Working through a nanobody interface on a DUF523 domain-containing protein

The starting design is a nanobody that rests all three CDRs and part of its framework against a bacterial DUF523 domain-containing protein. All structures here are models, and whether a change strengthens, weakens or preserves binding is computed, not measured.

Target: MALPPILVSACLVGLCSRYDGVCRPSTVCLDALRGLAWVPCCPEQLGGLPTPRLAADIDGGDGEAVLAGAARIIAKDGADVTASFLRGAEECGKIAAMLGARRAFLKARSPSCAVTGVIGVTAALLRRQGLTLDEF

Starting nanobody: DVQLQESGGGLVQAGGSLRLSCAASGSTSGLYLMGWWRQAPGKEREFVARILDGGSTLLADSVKGRFTISIDSAENTLALQMNRLKPEDTAVYYCFAEGSRRYWGQGTQVTVSS

A model of the two together, with the target as the first chain:
Amino acid sequence: MALPPILVSACLVGLCSRYDGVCRPSTVCLDALRGLAWVPCCPEQLGGLPTPRLAADIDGGDGEAVLAGAARIIAKDGADVTASFLRGAEECGKIAAMLGARRAFLKARSPSCAVTGVIGVTAALLRRQGLTLDEF
Amino acid sequence: DVQLQESGGGLVQAGGSLRLSCAASGSTSGLYLMGWWRQAPGKEREFVARILDGGSTLLADSVKGRFTISIDSAENTLALQMNRLKPEDTAVYYCFAEGSRRYWGQGTQVTVSS
């Protein structure tokens, strides 16, 4: 039986999924993935947001608060993109469950994926699903 | 604009059950999340449960396994089924919804006697 794949933030492996559309792979993350099966995900694209898009941030709490409906995600122009972030988190959670993934490599300082500091929406959901999270 | 109307509150003995309803009316097509918060006397409001428009639910740890949240999307009616009620569940229960802004109902009192 093959080991379950690692879920990884798409930008870390070089997909051009960042809000600004820039392709910025992490060599540290790619080295850590060497020899392992992995599947890239971008929660914000899975939630229906375009690339490029305006930067957004959590307003009024952290990713756990967003999951509970206590906080919002607001783009730089004031648009409320909370629904898209929640949808994207749910889709990432489905992928993790379908693949039996037990680990995720997530992008630091992201409103979706950050693990340390203010936890992102997708990071919070995956942690609730029992995945071990590593931040890059 | 969205209006939320709760119903189903009342007095119940510990161990009993109660079902709250929340009817949403007005411009509801933009709502992506509905749920319940509660406020006991002298305490701040606390999260109880919410459901997303795709059906995914989240419940507070204090009610997990006892409460169930559901929605009838055809009637825009949110329900909270509360089983094995405890005196500490006594509170005013507020329906809320998220969309273009956050909307709150007026609240319905739930009292659980020992």
């Amino acid at each position: 039986m093959a080991l379950p794949p690692i879920l990884v933030s798409a930008c870390l492996v070089g997909l051009c999924s960042r809000y600004d559309g820039v392709c910025r792979p992490s060599t540290v993350c790619l080295d850590a993935l060497r020899g392992l099966a992995w599947v890239p995900c971008c929660p914000e694209q899975l939630g229906g947001l375009p690339t490029p898009r305006l930067a957004a941030d959590i307003d009024g709490g952290d990713g756990e608060a967003v999951l509970a409906g206590a906080a919002r995600i607001i783009a730089k122009d004031g648009a409320d993109v909370t629904a898209s972030f929640l949808r994207g988190a749910e889709e990432c959670g489905k992928i993790a469950a379908m693949l039996g993934a037990r680990r995720a490599f997530l992008k630091a300082r992201s409103p979706s994926c950050a693990v340390t500091g203010v936890i992102g929406v997708t990071a919070a959901l995956l942690r609730r699903q029992g995945l071990t999270l590593d931040e890059f | 604009d969205v209006q939320l109307q709760e119903s189903g509150g009342g007095l119940v003995q510990a161990g009993g059950s109660l079902r709250l309803s929340c009817a949403a009316s007005g411009s509801t097509s933009g709502l992506y999340l509905m749920g319940w918060w509660r406020q006991a006397p002298g305490k701040e409001r606390e999260f109880v449960a919410r459901i997303l428009d795709g059906g995914s639910t989240l419940l507070a740890d204090s009610v997990k396994g006892r409460f169930t949240i559901s929605i009838d999307s055809a009637e825009n009616t949110l329900a909270l089924q509360m089983n094995r009620l405890k005196p500490e569940d006594t509170a005013v229960y507020y329906c809320f919804a998220e969309g273009s802004r956050r909307y709150w109902g007026q609240g319905t009192q739930v009292t659980v006697s020992s």

Numbering is sequential along each chain, with no antibody scheme. The target presents a helix ending in Leu67 and Ala68, followed by a loop through Gly69 and Ala70. The binder surrounds this stretch with Leu33, Trp37, Phe47, Arg50, Leu58, Phe96 and Arg102. Binder Tyr32, Leu52 and Ser56 cover a second helical patch running from target Thr82 to Glu90, while CDR3 reaches the strand carrying target Arg72.

The first design makes R101Q in CDR3 and is predicted to bind about as well as the start. Binder Arg101 only grazes target Arg72, whereas Gln101 makes a backbone hydrogen bond to it and binder Glu98 adds packing there. These contacts bring no evident gain, so the start remains the current lead.

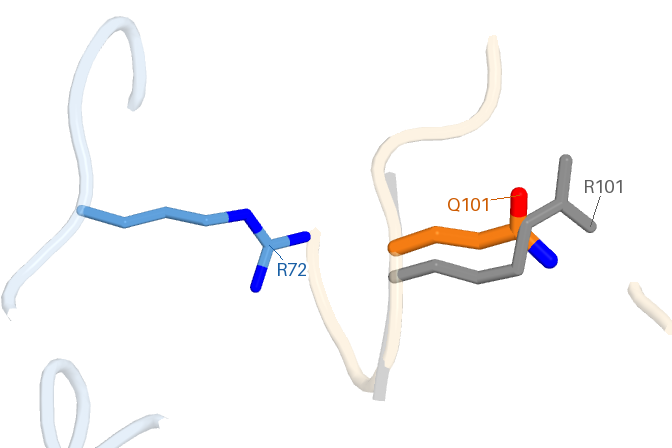
R101Q beside target Arg72, with the old side chain gray, the new one orange and target residues blue. The close-ups each come from a single predicted structure, whose polar contacts are dashed; the text follows the consensus of the predictions, so the two can differ.

With R50L/R101E, the modelled complex appears far less stable, and the binder has no reliable placement. In the current lead, CDR2's Arg50 packs against target Ala68 and hydrogen-bonds to the Leu67 backbone. Leucine's side chain cannot donate that bond, though the simultaneous charge reversal at binder position 101 leaves the cause open.

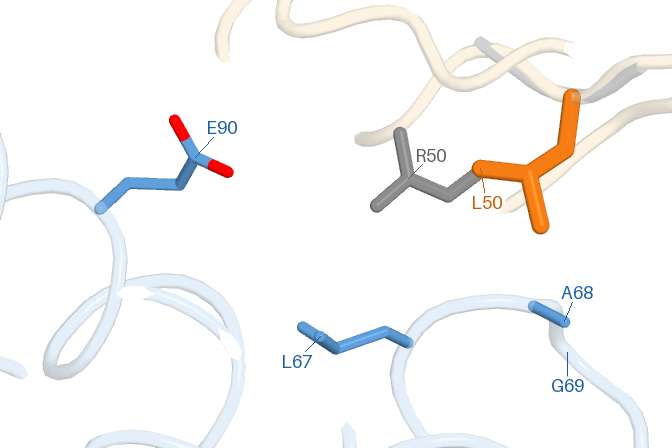
R50L overlaid on the earlier pose, near target Leu67, Ala68, Gly69 and Glu90.

L33F/G99V gives a much weaker predicted binder, again with no dependable pose. CDR1's Leu33 normally lies against target Gly69, and CDR3's Gly99 makes a backbone hydrogen bond to target Arg72. An aromatic ring might crowd the first site, or valine might restrict the backbone at the second.

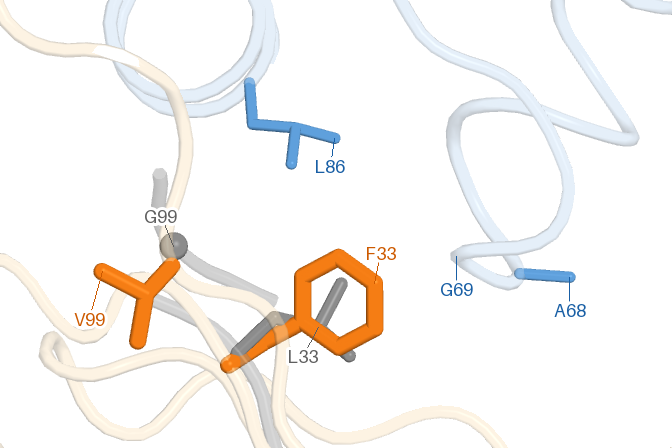
L33F/G99V overlaid on the earlier pose, near target Ala68, Gly69 and Leu86.

R50V, on its own, appears to compromise binding severely in the calculations, leaving the pose uncertain. Valine, like leucine, lacks arginine's reach and hydrogen-bond donors. I infer that this position needs a long polar side chain to engage the exposed backbone at target Leu67.

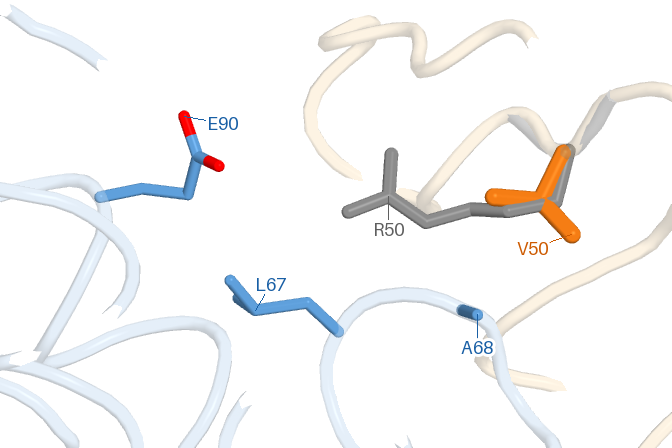
R50V overlaid on the earlier pose, near target Leu67, Ala68 and Glu90.

With S56M in CDR2, predicted binding drops sharply and no convincing pose emerges. Binder Ser56 both touches and hydrogen-bonds to target Glu90. Methionine replaces the hydroxyl with a longer, nonpolar group, probably a poor neighbor for a carboxylate.

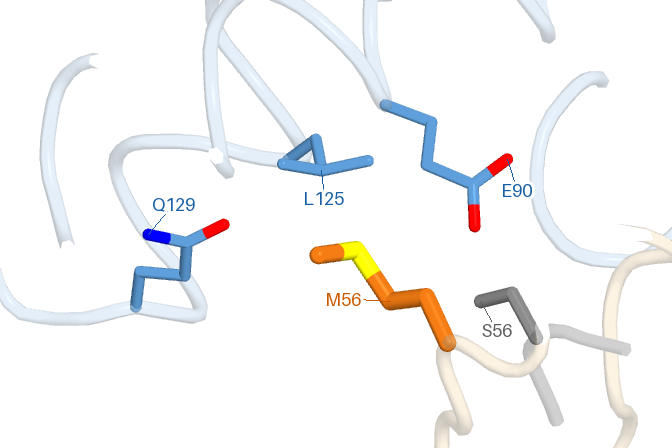
S56M with target Glu90, Leu125 and Gln129.

The next design carries E98M in CDR3 and is predicted to be the stronger binder, becoming the current lead. Binder Glu98 forms a salt bridge with target Arg72, while Met98 packs against both Arg72 and Gly69. Exposed salt bridges often contribute little because water competes for both charges. Covering the loop and arginine's hydrocarbon stem may be worth more here.

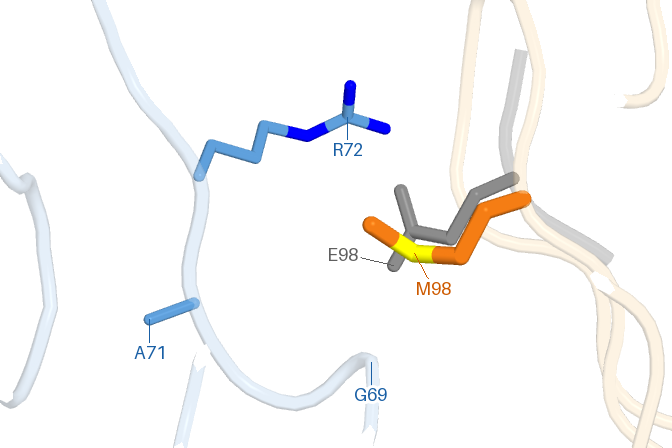
E98M with target Gly69, Ala71 and Arg72.

Adding M34R/D53N, in CDR1 and CDR2 respectively, makes the modelled complex appear more stable, and both changes join the current lead. Neither position touches the target consistently, before or after. The contacts therefore don't explain the gain, and neither change can take sole credit.

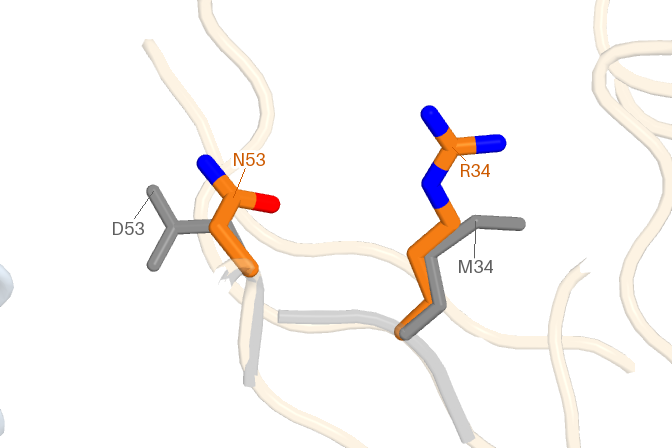
M34R/D53N, with no target residue close enough to draw.

L33T/L52V is modelled as a far weaker binder with no settled orientation. In the current lead, binder Leu33 covers target Gly69 and binder Leu52 packs against target Leu86 and Glu90. Both replacements are shorter and branch near the backbone, so either could leave a gap.

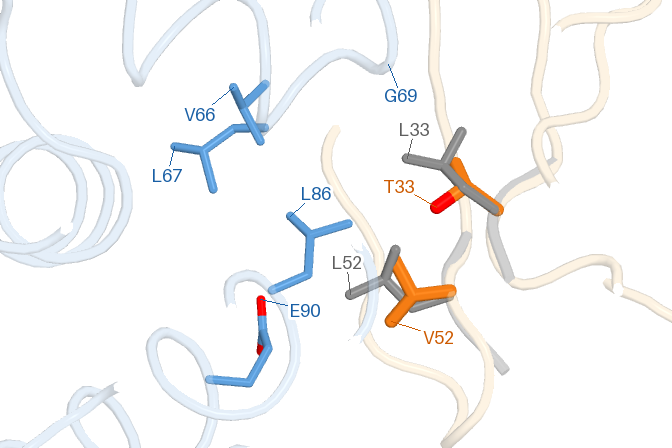
L33T/L52V overlaid on the earlier pose, near target Val66, Leu67, Gly69, Leu86 and Glu90.

Y32H/R101E appears to cut computed binding heavily, and its placement is unreliable. CDR1's Tyr32 spreads across target Thr82, Ala83 and Leu86, a patch that the smaller, more polar histidine may cover poorly. However, this is again a pair containing R101E, whose own effect is unknown.

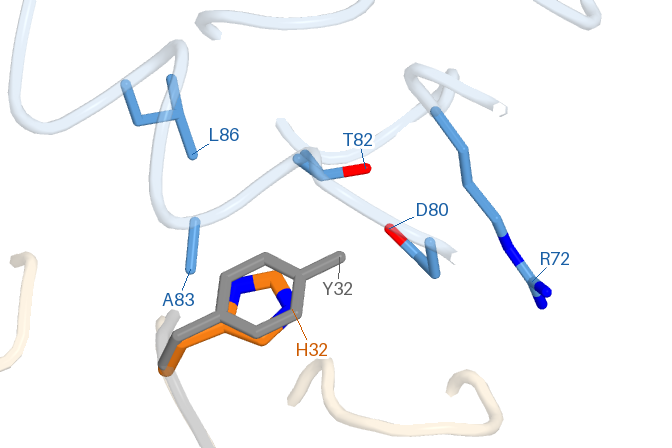
Y32H with target Arg72, Asp80, Thr82, Ala83 and Leu86.

Predicted binding falls steeply with L58K in CDR2, and the model finds no trustworthy pose. Binder Leu58 packs against target Leu67 and Arg128. Lysine gives up that compact, branched shape and would bring a positive charge near the arginine, both plausible penalties.

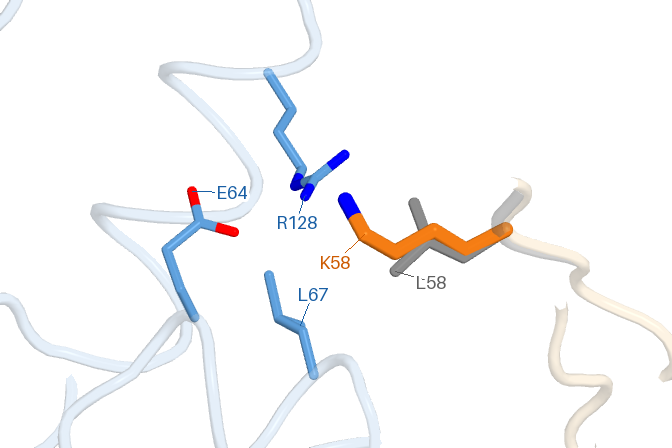
L58K overlaid on the earlier pose, near target Glu64, Leu67 and Arg128.

The M98P/R102Q design, with both changes in CDR3, is predicted to bind much more weakly than the current lead and lacks a credible pose. Proline would shorten Met98's reach toward target Gly69 and Arg72 and constrain the loop. Glutamine may fail to reproduce Arg102's packing and backbone-directed hydrogen bond at target Ala70. The two effects can't be separated.

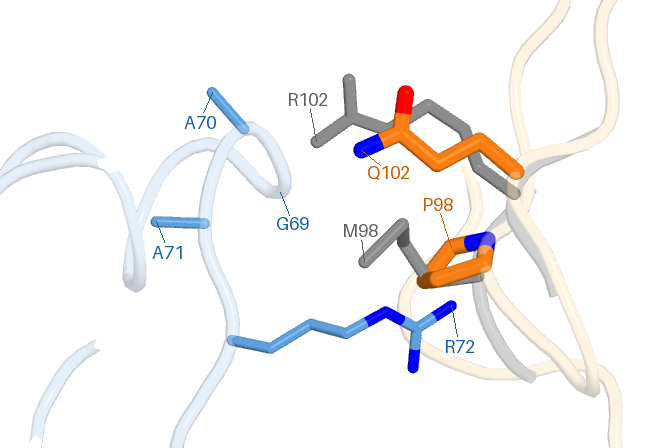
M98P/R102Q overlaid on the earlier pose, near target Gly69, Ala70, Ala71 and Arg72.

Carrying L58Y/R102K, the modelled complex appears far less stable. Binder Tyr58 keeps leucine's packing partners, adds target Ala68 and hydrogen-bonds to target Glu64 and Arg128. Binder Lys102 preserves arginine's contacts with target Ala70, and binder Asp61 gains a salt bridge to target Arg128. Nothing in this richer network explains the loss.

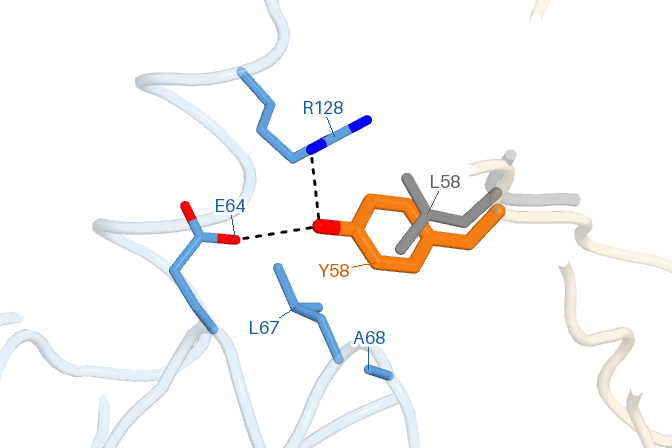
L58Y with target Glu64, Leu67, Ala68 and Arg128.

L33M yields a stronger predicted binder and becomes the current lead. Binder Met33 packs on target Gly69 just as leucine does. Meanwhile, binder Phe96 loses contact with Gly69, and binder Arg50 gives up a salt bridge that the previous lead makes with target Glu90. Flexible methionine may fit the loop better, but the contacts alone don't show why.

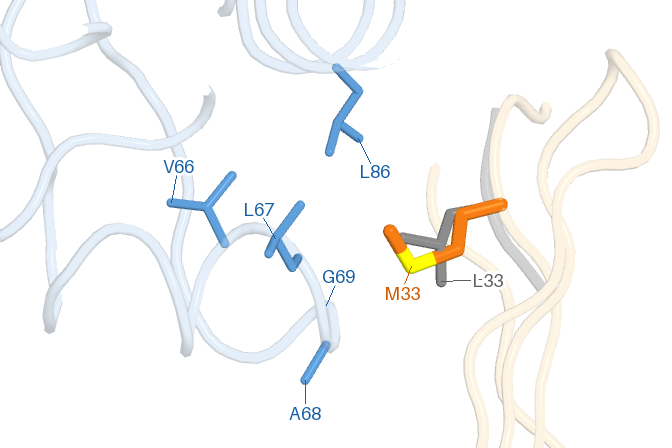
L33M with target Val66, Leu67, Ala68, Gly69 and Leu86.

L58F appears to weaken computed binding greatly. Binder Phe58 retains target Leu67 and Arg128 and adds Ala68, while salt bridges form from binder Arg50 to target Glu90 and from binder Asp61 to target Arg128. As with tyrosine, extra contacts accompany a worse outcome. Together with lysine, this suggests that the site favors leucine's particular size and shape.

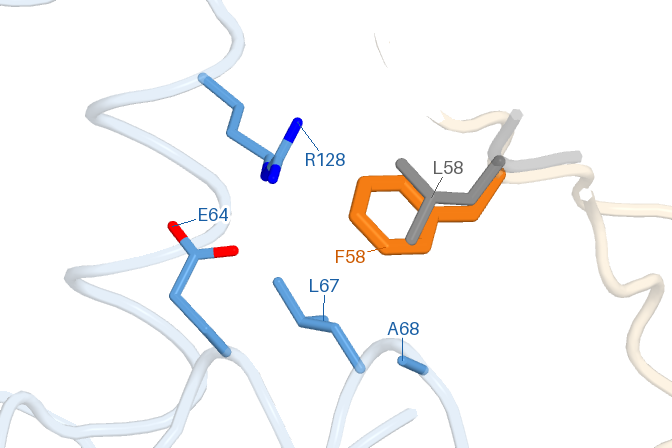
L58F with target Glu64, Leu67, Ala68 and Arg128.

With Y32T, expected binding goes down a long way. Binder Thr32 only brushes target Ala83, giving up tyrosine's packing on Thr82 and Leu86. Binder Arg50 gains the salt bridge to target Glu90, and binder Ser100 a backbone hydrogen bond to target Arg72, but these apparently cannot replace the ring's broad coverage.

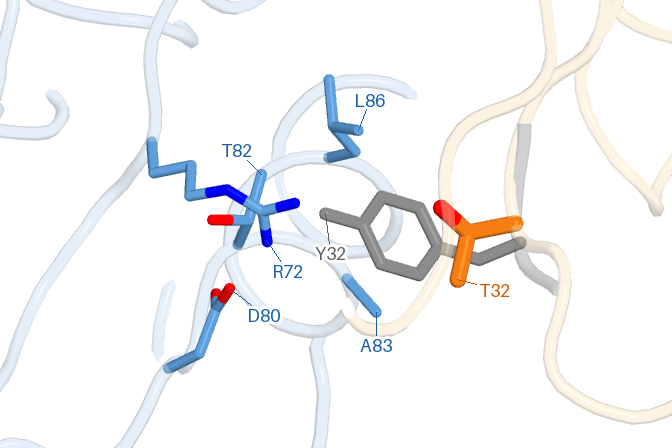
Y32T with target Arg72, Asp80, Thr82, Ala83 and Leu86.

The L58P design is predicted to be a far weaker binder than the current lead, with no well-defined pose. Proline probably cannot fill leucine's place against target Leu67 and Arg128, and it may distort the binder's backbone too.

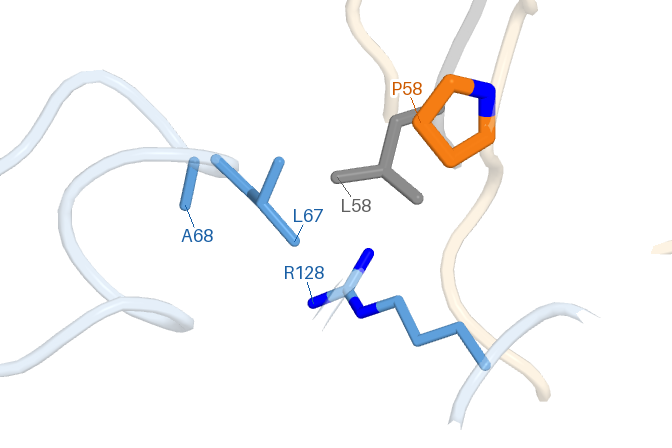
L58P overlaid on the earlier pose, near target Leu67, Ala68 and Arg128.

The best design overall is L33M/M34R/D53N/E98M, predicted to bind far better than the start through a confidently modelled interface.

Final nanobody: DVQLQESGGGLVQAGGSLRLSCAASGSTSGLYMRGWWRQAPGKEREFVARILNGGSTLLADSVKGRFTISIDSAENTLALQMNRLKPEDTAVYYCFAMGSRRYWGQGTQVTVSS

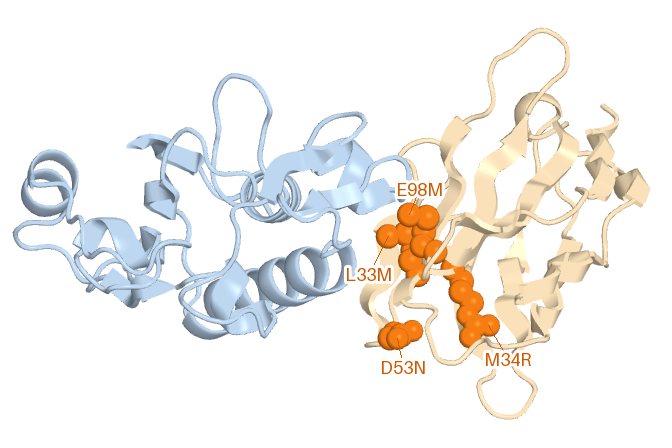
The final complex, target pale blue and binder pale orange, with L33M/M34R/D53N/E98M shown as orange spheres.

For this target, the predictions favor flexible nonpolar side chains over Gly69, supplied by binder Met33 and Met98, with the latter also covering target Arg72. They favor a broad ring at binder position 32 across the target's Thr82, Ala83 and Leu86, and leucine at binder position 58 against the target's Leu67 and Arg128. The polar anchors they support are binder Arg50, reaching the target's Leu67 backbone, and binder Ser56, meeting target Glu90.

Binder Leu52, Gly99 and Arg102 are sensible to keep, although each was changed only in a pair. Arg34 and Asn53 are favored together, and framework Trp37 and Phe47 contribute packing but remain untested. The predictions argue against shrinking binder position 32, putting the tested nonpolar residues at 50 or 56, and placing aromatics, lysine or proline at 58. Extra salt bridges or hydrogen bonds are not, by themselves, a sign of better predicted binding here.